# An antibody against a Bacteroidota thioredoxin family protein

A tryptophan, just ahead of a pair of cysteines, dominates the binding site on this thioredoxin family protein from Bacteroidota. The binder is an antibody Fv.

Target sequence: MKKTVYILMLLFFTGISLKAQSNIAPLADKAALETAVKNNEKAVVICAAEWCEYCKAFLPKVEKIISDHENVKFFRINYDENVGLFQAEGIEATPTVKLYKNGLKTNEMVIIETAPLQEKLRDF

Starting Fv: VH: EVQLVQSGAEVKKPGESLKISCKGSGYDFTFHKLGWVRQMPGEGLEWLGIIYPSHEKTKYSPSFQGQVTISVDKSINTAYLHWSSLKASDTAMYFCARPMPPSPFTASLLGYFDPWGQGTLVTVSS VL: EIQMTQSPSTLSASVGDRVTITCRASQSISSRLAWYQQKPGKAPKLLIYKASNLQSGVPSRFSASGSGTEFTLTISGLQPDDFATYYCQQALPLPVAFGQGTKVEIK

Predicted starting complex, target first:
């Protein structure tokens, strides 16, 4: 009984933090972005906004392909909390997808479908 | 064709309320921001604010904060500019305008306005 | 807030002239600038976006350049249809700011 409850509590707790629905990890700010791309050999960062209907349609499509790219870490960053960063990076539309390898941006795409991203990830 | 069609000219007295409208067509209304611009007689263009119809949040020019209200009715693809009590200094031409998206099926973060509504002349006099 | 300053306020010119309008931002806006043409009683018309890009349907006699804080609009070979008021506008950050306008009048 205690082992069963502990396992269910652990899975529930880890499920909130580590389940597939959280496979696109949110980045709060510039510092979080820099840490994320530095700490992961291959990273995809989706630049989005809470009011962006195209982003709401795109993000679930990205979720579906994450398991095909186990060596790639997926993140998202929100415009409304990061206006200065988006301006400094020259981001003019959402959604915008950025690819980082060893902490360096290698690609940038303004897309609403995953096929261009998957194509680029095959050579990544 | 993307169009913004505004309500007709208004002649009002100081202290009266007024709501003018801007109806969008030819695009997904909730997918794009919509701005309002004022032009006083013989003067230049002044940005009043912008609304995000998806979540109905607004951002106003500091100069106009609290003086007008921007709102939307998503069910009829219409934005509004509303005064609770008009002043003679509110006499102006009022335009709605939509940011041009830089590519199809994206949300612009920039305010390059195209198209514009035809304008609504508001005259406030005693 | 960013302030946009246009010069000149009024310009007299003849058909065929080359005219130049300048716009200065109070701080760098990179290339986030638009130019509009407005005729009396009409809505503004977008001419130029992103400092130098000609909007579809705008005649090639219109051109623009600049980045940072200094921007220009040039009309090469002024036509009768070009007598209007021209506005620059910074596109981001919010709040949006327009220049005060430049009226181009027939000489």
């Amino acid at each position: 009984m205690k082992k069963t409850v502990y396992i269910l509590m652990l899975l529930f707790f880890t499920g909130i933090s580590l389940k597939a629905q959280s496979n696109i990890a949110p980045l709060a700010d510039k510092a979080a972005l820099e840490t994320a791309v530095k700490n992961n050999e291959k990273a995809v960062v989706i630049c989005a906004a809470e009011w962006c209907e195209y982003c709401k349609a795109f993000l679930p499509k990205v979720e579906k392909i994450i398991s095909d790219h186990e060596n790639v870490k997926f993140f998202r960053i929100n415009y409304d909390e990061n206006v200065g960063l988006f301006q400094a990076e020259g981001i003019e539309a959402t959604p915008t997808v950025k690819l980082y390898k060893n902490g360096l941006k290698t690609n940038e795409m303004v897309i609403i479908e995953t096929a261009p991203l998957q194509e680029k990830l095959r050579d990544f | 064709e993307v169009q913004l069609v505004q309500s007709g000219a208004e002649v009002k007295k100081p202290g009266e309320s007024l709501k003018i409208s801007c109806k969008g067509s030819g695009y997904d209304f909730t997918f794009h921001k919509l701005g309002w611009v004022r032009q006083m007689p013989g003067e230049g263009l002044e940005w009043l604010g912008i609304i995000y119809p998806s979540h109905e949040k607004t951002k106003y020019s500091p100069s106009f904060q609290g003086q007008v209200t921007i709102s939307v009715d998503k069910s009829i693809n219409t934005a509004y500019l509303h005064w609770s009590s008009l002043k003679a200094s509110d006499t102006a031409m009022y335009f709605c305008a939509r940011p041009m998206p830089p590519s199809p099926f994206t949300a612009s973060l920039l305010g390059y306005f195209d198209p514009w509504g035809q304008g609504t002349l508001v005259t406030v006099s005693s | 807030e960013i302030q946009m300053t246009q010069s000149p306020s009024t310009l007299s010119a003849s058909v065929g002239d080359r005219v130049t309008i300048t716009c200065r931002a109070s701080q760098s806006i990179s290339s986030r600038l638009a130019w509009y043409q407005q005729k009396p009683g009409k809505a503004p018309k977008l001419l130029i976006y992103k400092a130098s890009n000609l909007q579809s349907g705008v005649p090639s006699r219109f051109s623009a350049s600049g980045s940072g804080t200094e921007f220009t609009l040039t009309i090469s070979g002024l036509q009768p249809d070009d007598f209007a008021t021209y506005y620059c506008q910074q596109a981001l950050p919010l709040p949006v700011a327009f220049g005060q306008g430049t009226k181009v009048e027939i000489k």

Every structure here, and every verdict on binding, comes from computation rather than measurement. H: and L: mark the antibody's heavy and light chains, each numbered sequentially; unprefixed residues belong to the target.

At the start, CDR-H2 and CDR-H3 surround that tryptophan, W51. H:A107 and H:L109 form backbone hydrogen bonds with T94 and E92, and L:K50 makes a salt bridge with E92. Each design builds on, and is compared with, the best design so far.

## Around Y54 and W51

H:F105, in CDR-H3, lies against Y54 and I112. Would H:F105Y outcompete the starting design? Plausibly not; their predicted binding is evenly matched. Tyrosine keeps both contacts, suggesting that the ring matters and the hydroxyl adds little. The starting design stays.

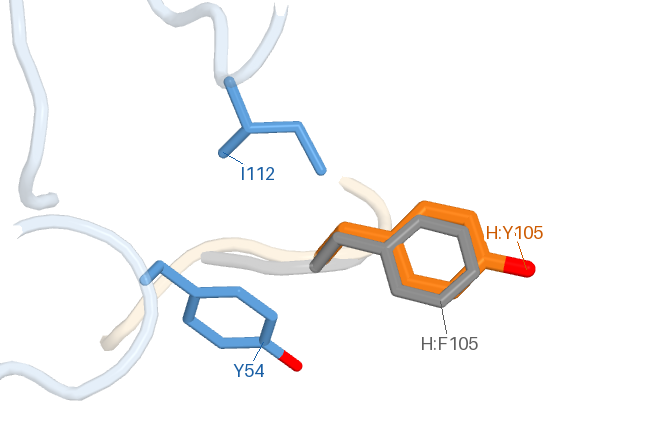
H:F105Y beside Y54 and I112, with the old side chain gray, the new one orange and target residues blue. Each close-up shows one of several predicted models, with close polar atoms joined by dashes; the text goes by what most predictions agree on, which may be fewer bonds.

H:H55, in CDR-H2, rests on W51, while H:S108, in CDR-H3, grazes W51 and E92. Is H:H55W+H:F105S+H:S108K an improvement? No, it is a large predicted step backward, with no reliable placement on the target. Losing the ring at H:105 or crowding W51 could be responsible.

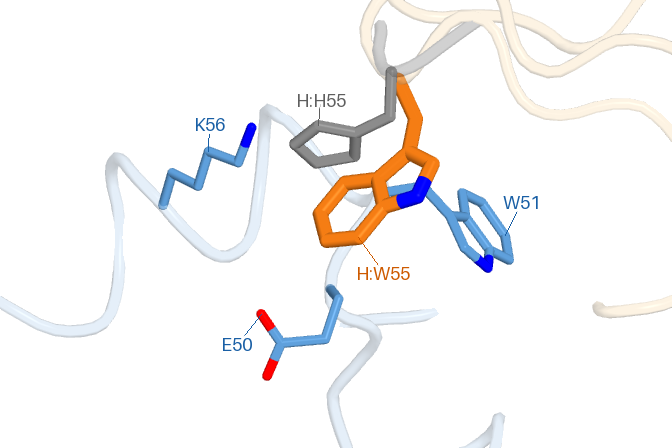
H:H55W, overlaid on the earlier design's pose, near E50, W51 and K56.

What does H:F105D, replacing the ring on Y54 and I112, do to affinity? It sharply reduces predicted affinity, and the binding mode becomes uncertain. A short, charged side chain probably cannot cover this greasy patch.

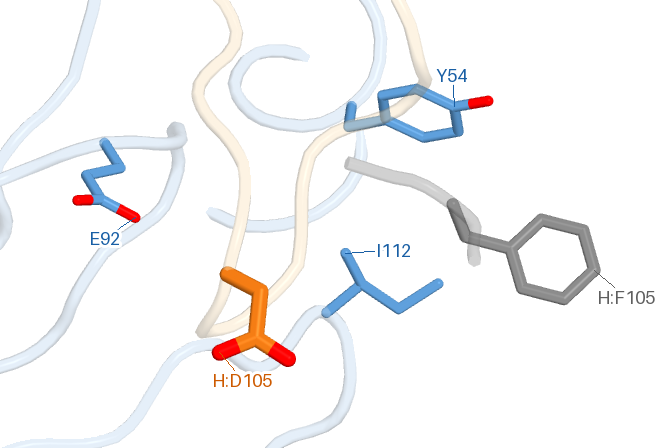
H:F105D, overlaid on the earlier design's pose, near Y54, E92 and I112.

With H:H55R replacing the histidine on W51, is binding tightened or loosened? Seemingly neither, in the prediction. Arginine retains the W51 contact and forms a salt bridge with E50, but it also approaches the positive K56, so the effects may cancel. The starting design still stands.

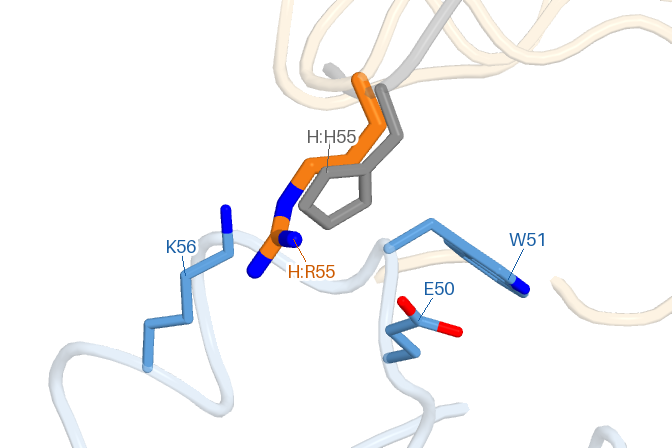
H:H55R among E50, W51 and K56.

## Near V110 and Q87

H:T106, in CDR-H3, leans on the strand residue V110. If we make H:T106S, do we lose affinity? No, we gain predicted affinity, and this becomes the best design so far. Serine only brushes Y54, A93, T94 and V110, so contacts do not explain the gain. Dropping the methyl group may let the loop settle more comfortably.

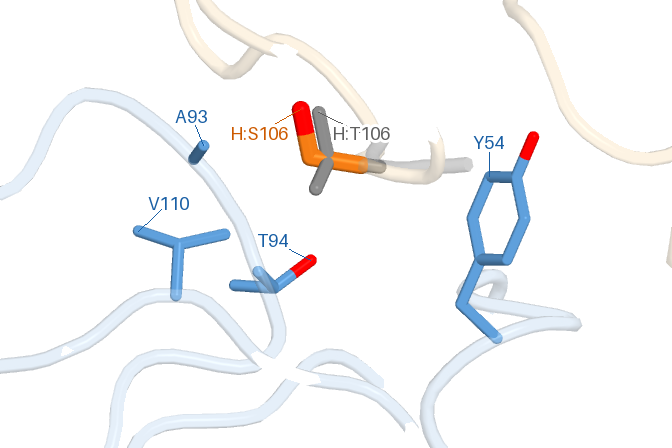
H:T106S near Y54, A93, T94 and V110.

L:P93, in CDR-L3, just reaches the helix residue Q87. Would L:P93Q outcompete the best design so far? No, it is predicted to lose by a wide margin, and no dependable complex emerges. With so little contact at stake, proline's likely role is to hold the loop in shape.

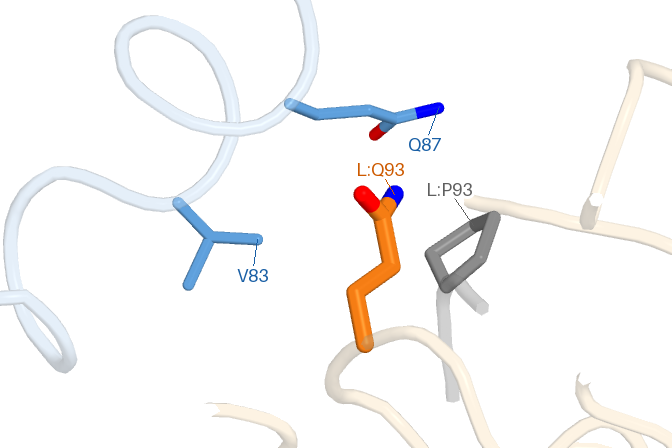
L:P93Q near V83 and Q87.

H:S103, in CDR-H3, skims V110. Is H:S103Y+H:F105Y+L:P93D, which also alters the ring on Y54 and the proline by Q87, an improvement? No, predicted binding is far weaker and the placement doubtful. Losing the proline is the leading suspect, given L:P93Q, although a bulky H:Y103 could contribute.

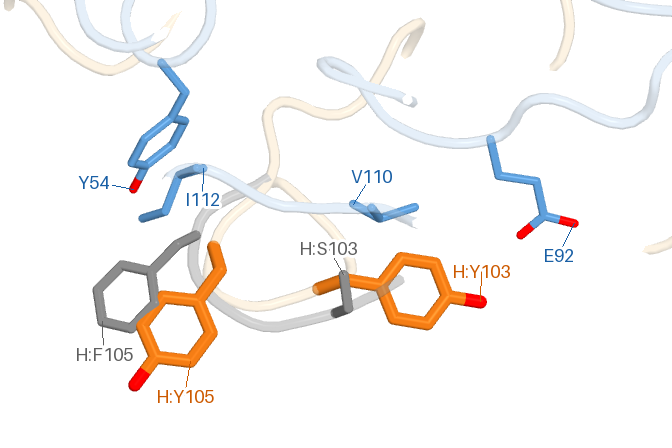
H:F105Y and H:S103Y with Y54, E92, V110 and I112.

What does H:S103Q, at that same light contact with V110, do to affinity? It raises predicted affinity and is carried forward. Glutamine packs against V110, probably because its longer chain spans a gap that serine leaves open.

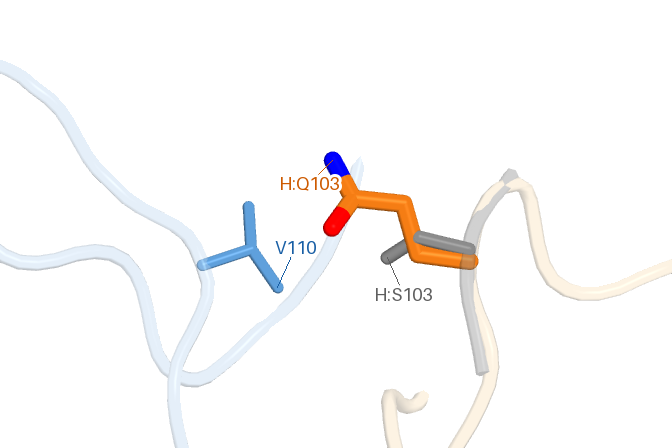
H:S103Q beside V110.

## Along W51, E53 and K56

In CDR-H2, H:Y52 lies on W51. H:S54 nestles against W51 and E53, hydrogen-bonding to E53, K56 and the W51 backbone. With H:Y52F+H:S54Q, is binding tightened or loosened? Loosened, by the look of the prediction. Phenylalanine still meets W51, but glutamine keeps only the packing on E53, and H:K33 leaves W51. New hydrogen bonds, from H:H32 to Y54 and H:H55 to K56, apparently cannot compensate. The loss of serine's bonds is a plausible cause, though the mutations are not separated.

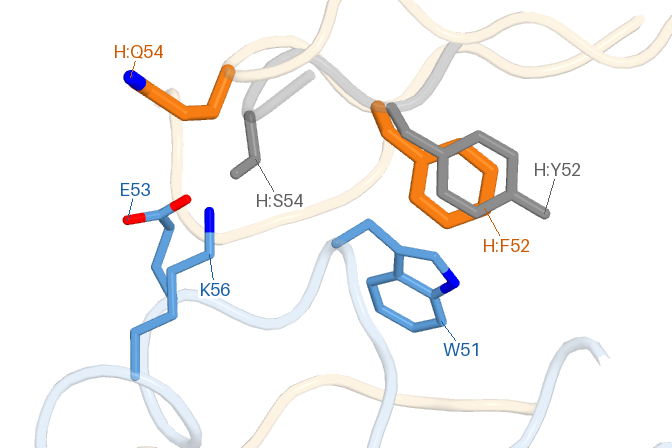
H:S54Q and H:Y52F with W51, E53 and K56.

If we make H:S54R alone, replacing that same hydrogen-bonding serine, do we lose affinity? Yes, predicted affinity falls. Arginine gains a salt bridge with E53 and a hydrogen bond to the E50 backbone, and H:T30 bonds to E53. However, the bonds to W51 and K56 disappear, and the new charge sits near K56. A small hydroxyl seems to suit this mixed-charge spot better.

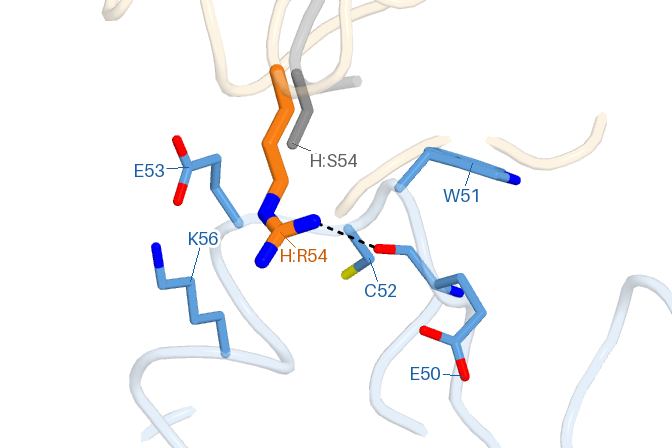
H:S54R among E50, W51, C52, E53 and K56.

H:F31, in CDR-H1, covers E53 and Y54. Would H:F31V+H:Y52W+H:F105Y, which also changes the rings on W51 and I112, outcompete the best design so far? No, it is expected to lose heavily. Valine reaches Y54 but not E53. H:W52 and H:Y105 keep their predecessors' partners, while H:K33 loses W51. Since H:F105Y was neutral alone, suspicion falls on the smaller valine or the larger tryptophan.

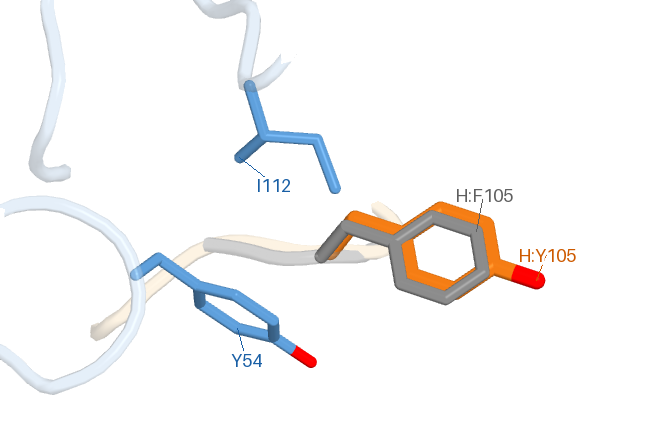
H:F105Y beside Y54 and I112.

Is H:S54F+H:F105I, replacing the serine by E53 and the ring on Y54 and I112, an improvement? No, it is a major predicted setback, with no trustworthy binding mode. Phenylalanine cannot make serine's hydrogen bonds, and isoleucine lacks a flat aromatic face; either could matter.

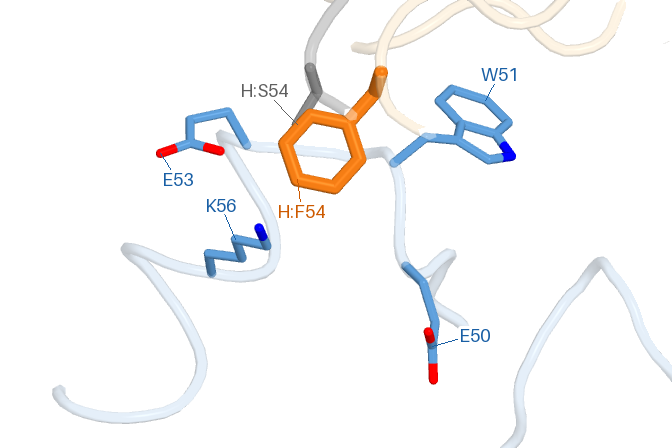
H:S54F near E50, W51, E53 and K56.

## Across W51, E92 and Y54

L:R32, in CDR-L1, contacts Q87, and H:Y52 rests on W51. What does H:Y52H+L:R32Y do to affinity? Predicted affinity rises, and both mutations are kept. Histidine stays on W51, while L:Y32 settles against E92. H:P102 also gains E92, and H:H32 hydrogen-bonds to Y54, although H:K33 loses W51 and H:S54 loses its bond to that residue's backbone. Fuller packing around E92 may help, but neither mutation can be credited alone.

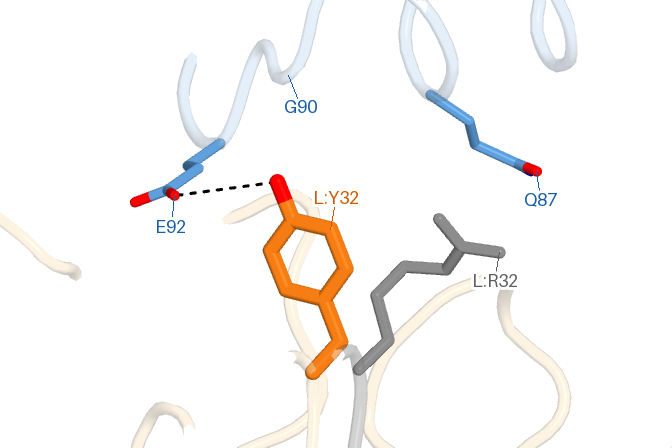
L:R32Y near Q87, G90 and E92.

H:H55 touches W51, H:F105 covers Y54 and I112, and H:G111, in CDR-H3, has no lasting target contact. With H:H55N+H:F105Y+H:G111Y, is binding tightened or loosened? Tightened, according to the prediction, so all three are carried forward. Asparagine only grazes W51, H:Y105 keeps both partners, and H:K33 returns to W51. H:Y111 makes no lasting contact either. It might brace the loop, but the contacts leave the gain largely unexplained.

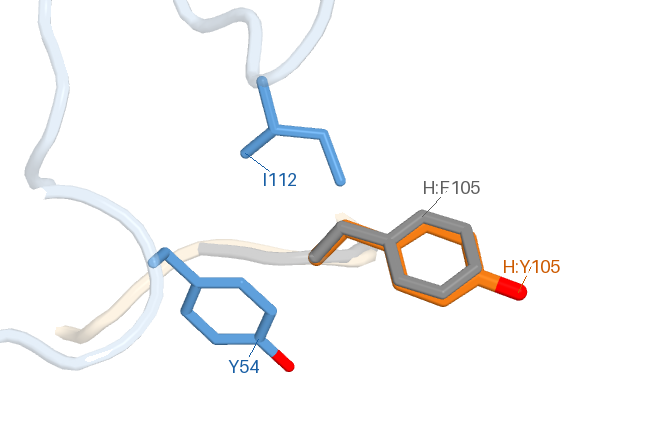
H:F105Y against Y54 and I112.

H:F31 lies on E53 and Y54, neighboring H:H32 lightly touches Y54, and H:H52 meets W51. If we make H:F31L+H:H32P+H:H52V, do we lose affinity? Yes, predicted affinity falls steeply. Leucine and valine keep their predecessors' partners, but proline loses touch with the target. H:S54 regains its bond to the W51 backbone while losing its W51 packing and its bond to K56. Removing three rings may loosen the fit, or proline may distort CDR-H1.

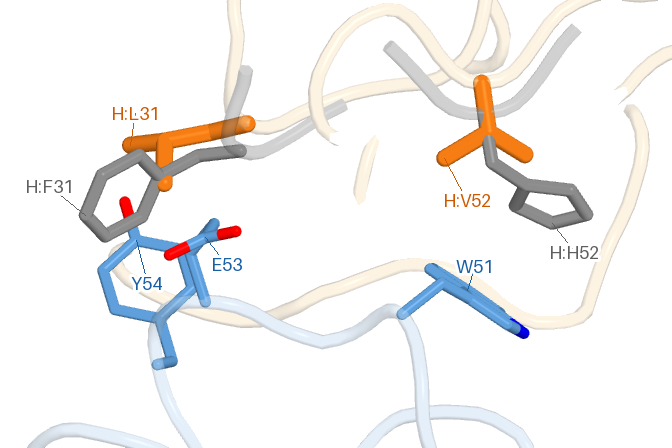
H:F31L and H:H52V with W51, E53 and Y54.

## The whole interface

The best design overall carries H:Y52H+H:H55N+H:S103Q+H:F105Y+H:T106S+H:G111Y+L:R32Y. It is predicted to bind far better than the start, with a confidently modelled interface.

Final Fv: VH: EVQLVQSGAEVKKPGESLKISCKGSGYDFTFHKLGWVRQMPGEGLEWLGIIHPSNEKTKYSPSFQGQVTISVDKSINTAYLHWSSLKASDTAMYFCARPMPPQPYSASLLYYFDPWGQGTLVTVSS VL: EIQMTQSPSTLSASVGDRVTITCRASQSISSYLAWYQQKPGKAPKLLIYKASNLQSGVPSRFSASGSGTEFTLTISGLQPDDFATYYCQQALPLPVAFGQGTKVEIK

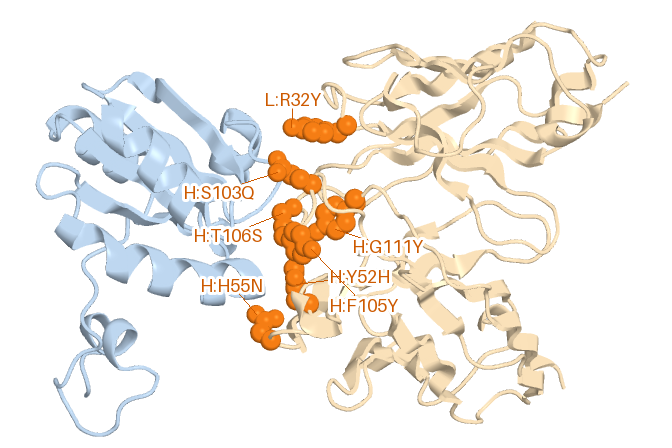
The final complex, with the target pale blue, the binder pale orange and side chains that differ from the start as orange spheres.

The predictions favor a binder that surrounds W51 and pairs its backbone with E92 and T94. H:A107 and H:L109 supply that pairing, with the leucine also contacting W51, Y79 and I91 through T94, and L:K50 complements E92's charge. These three positions were never varied.

Among the positions explored, the predictions favor phenylalanine or tyrosine at H:105 over Y54 and I112, serine at H:54 between E53 and K56, glutamine at H:103 against V110, and serine at H:106. Support for phenylalanine at H:31, histidine at H:52 and tyrosine at L:32 comes only from combined mutations, while H:55 accepts several polar side chains.

They disfavor aspartate at H:105, long side chains at H:54 and replacing L:P93. Arginine near K56 brings no predicted gain, even when it adds a salt bridge.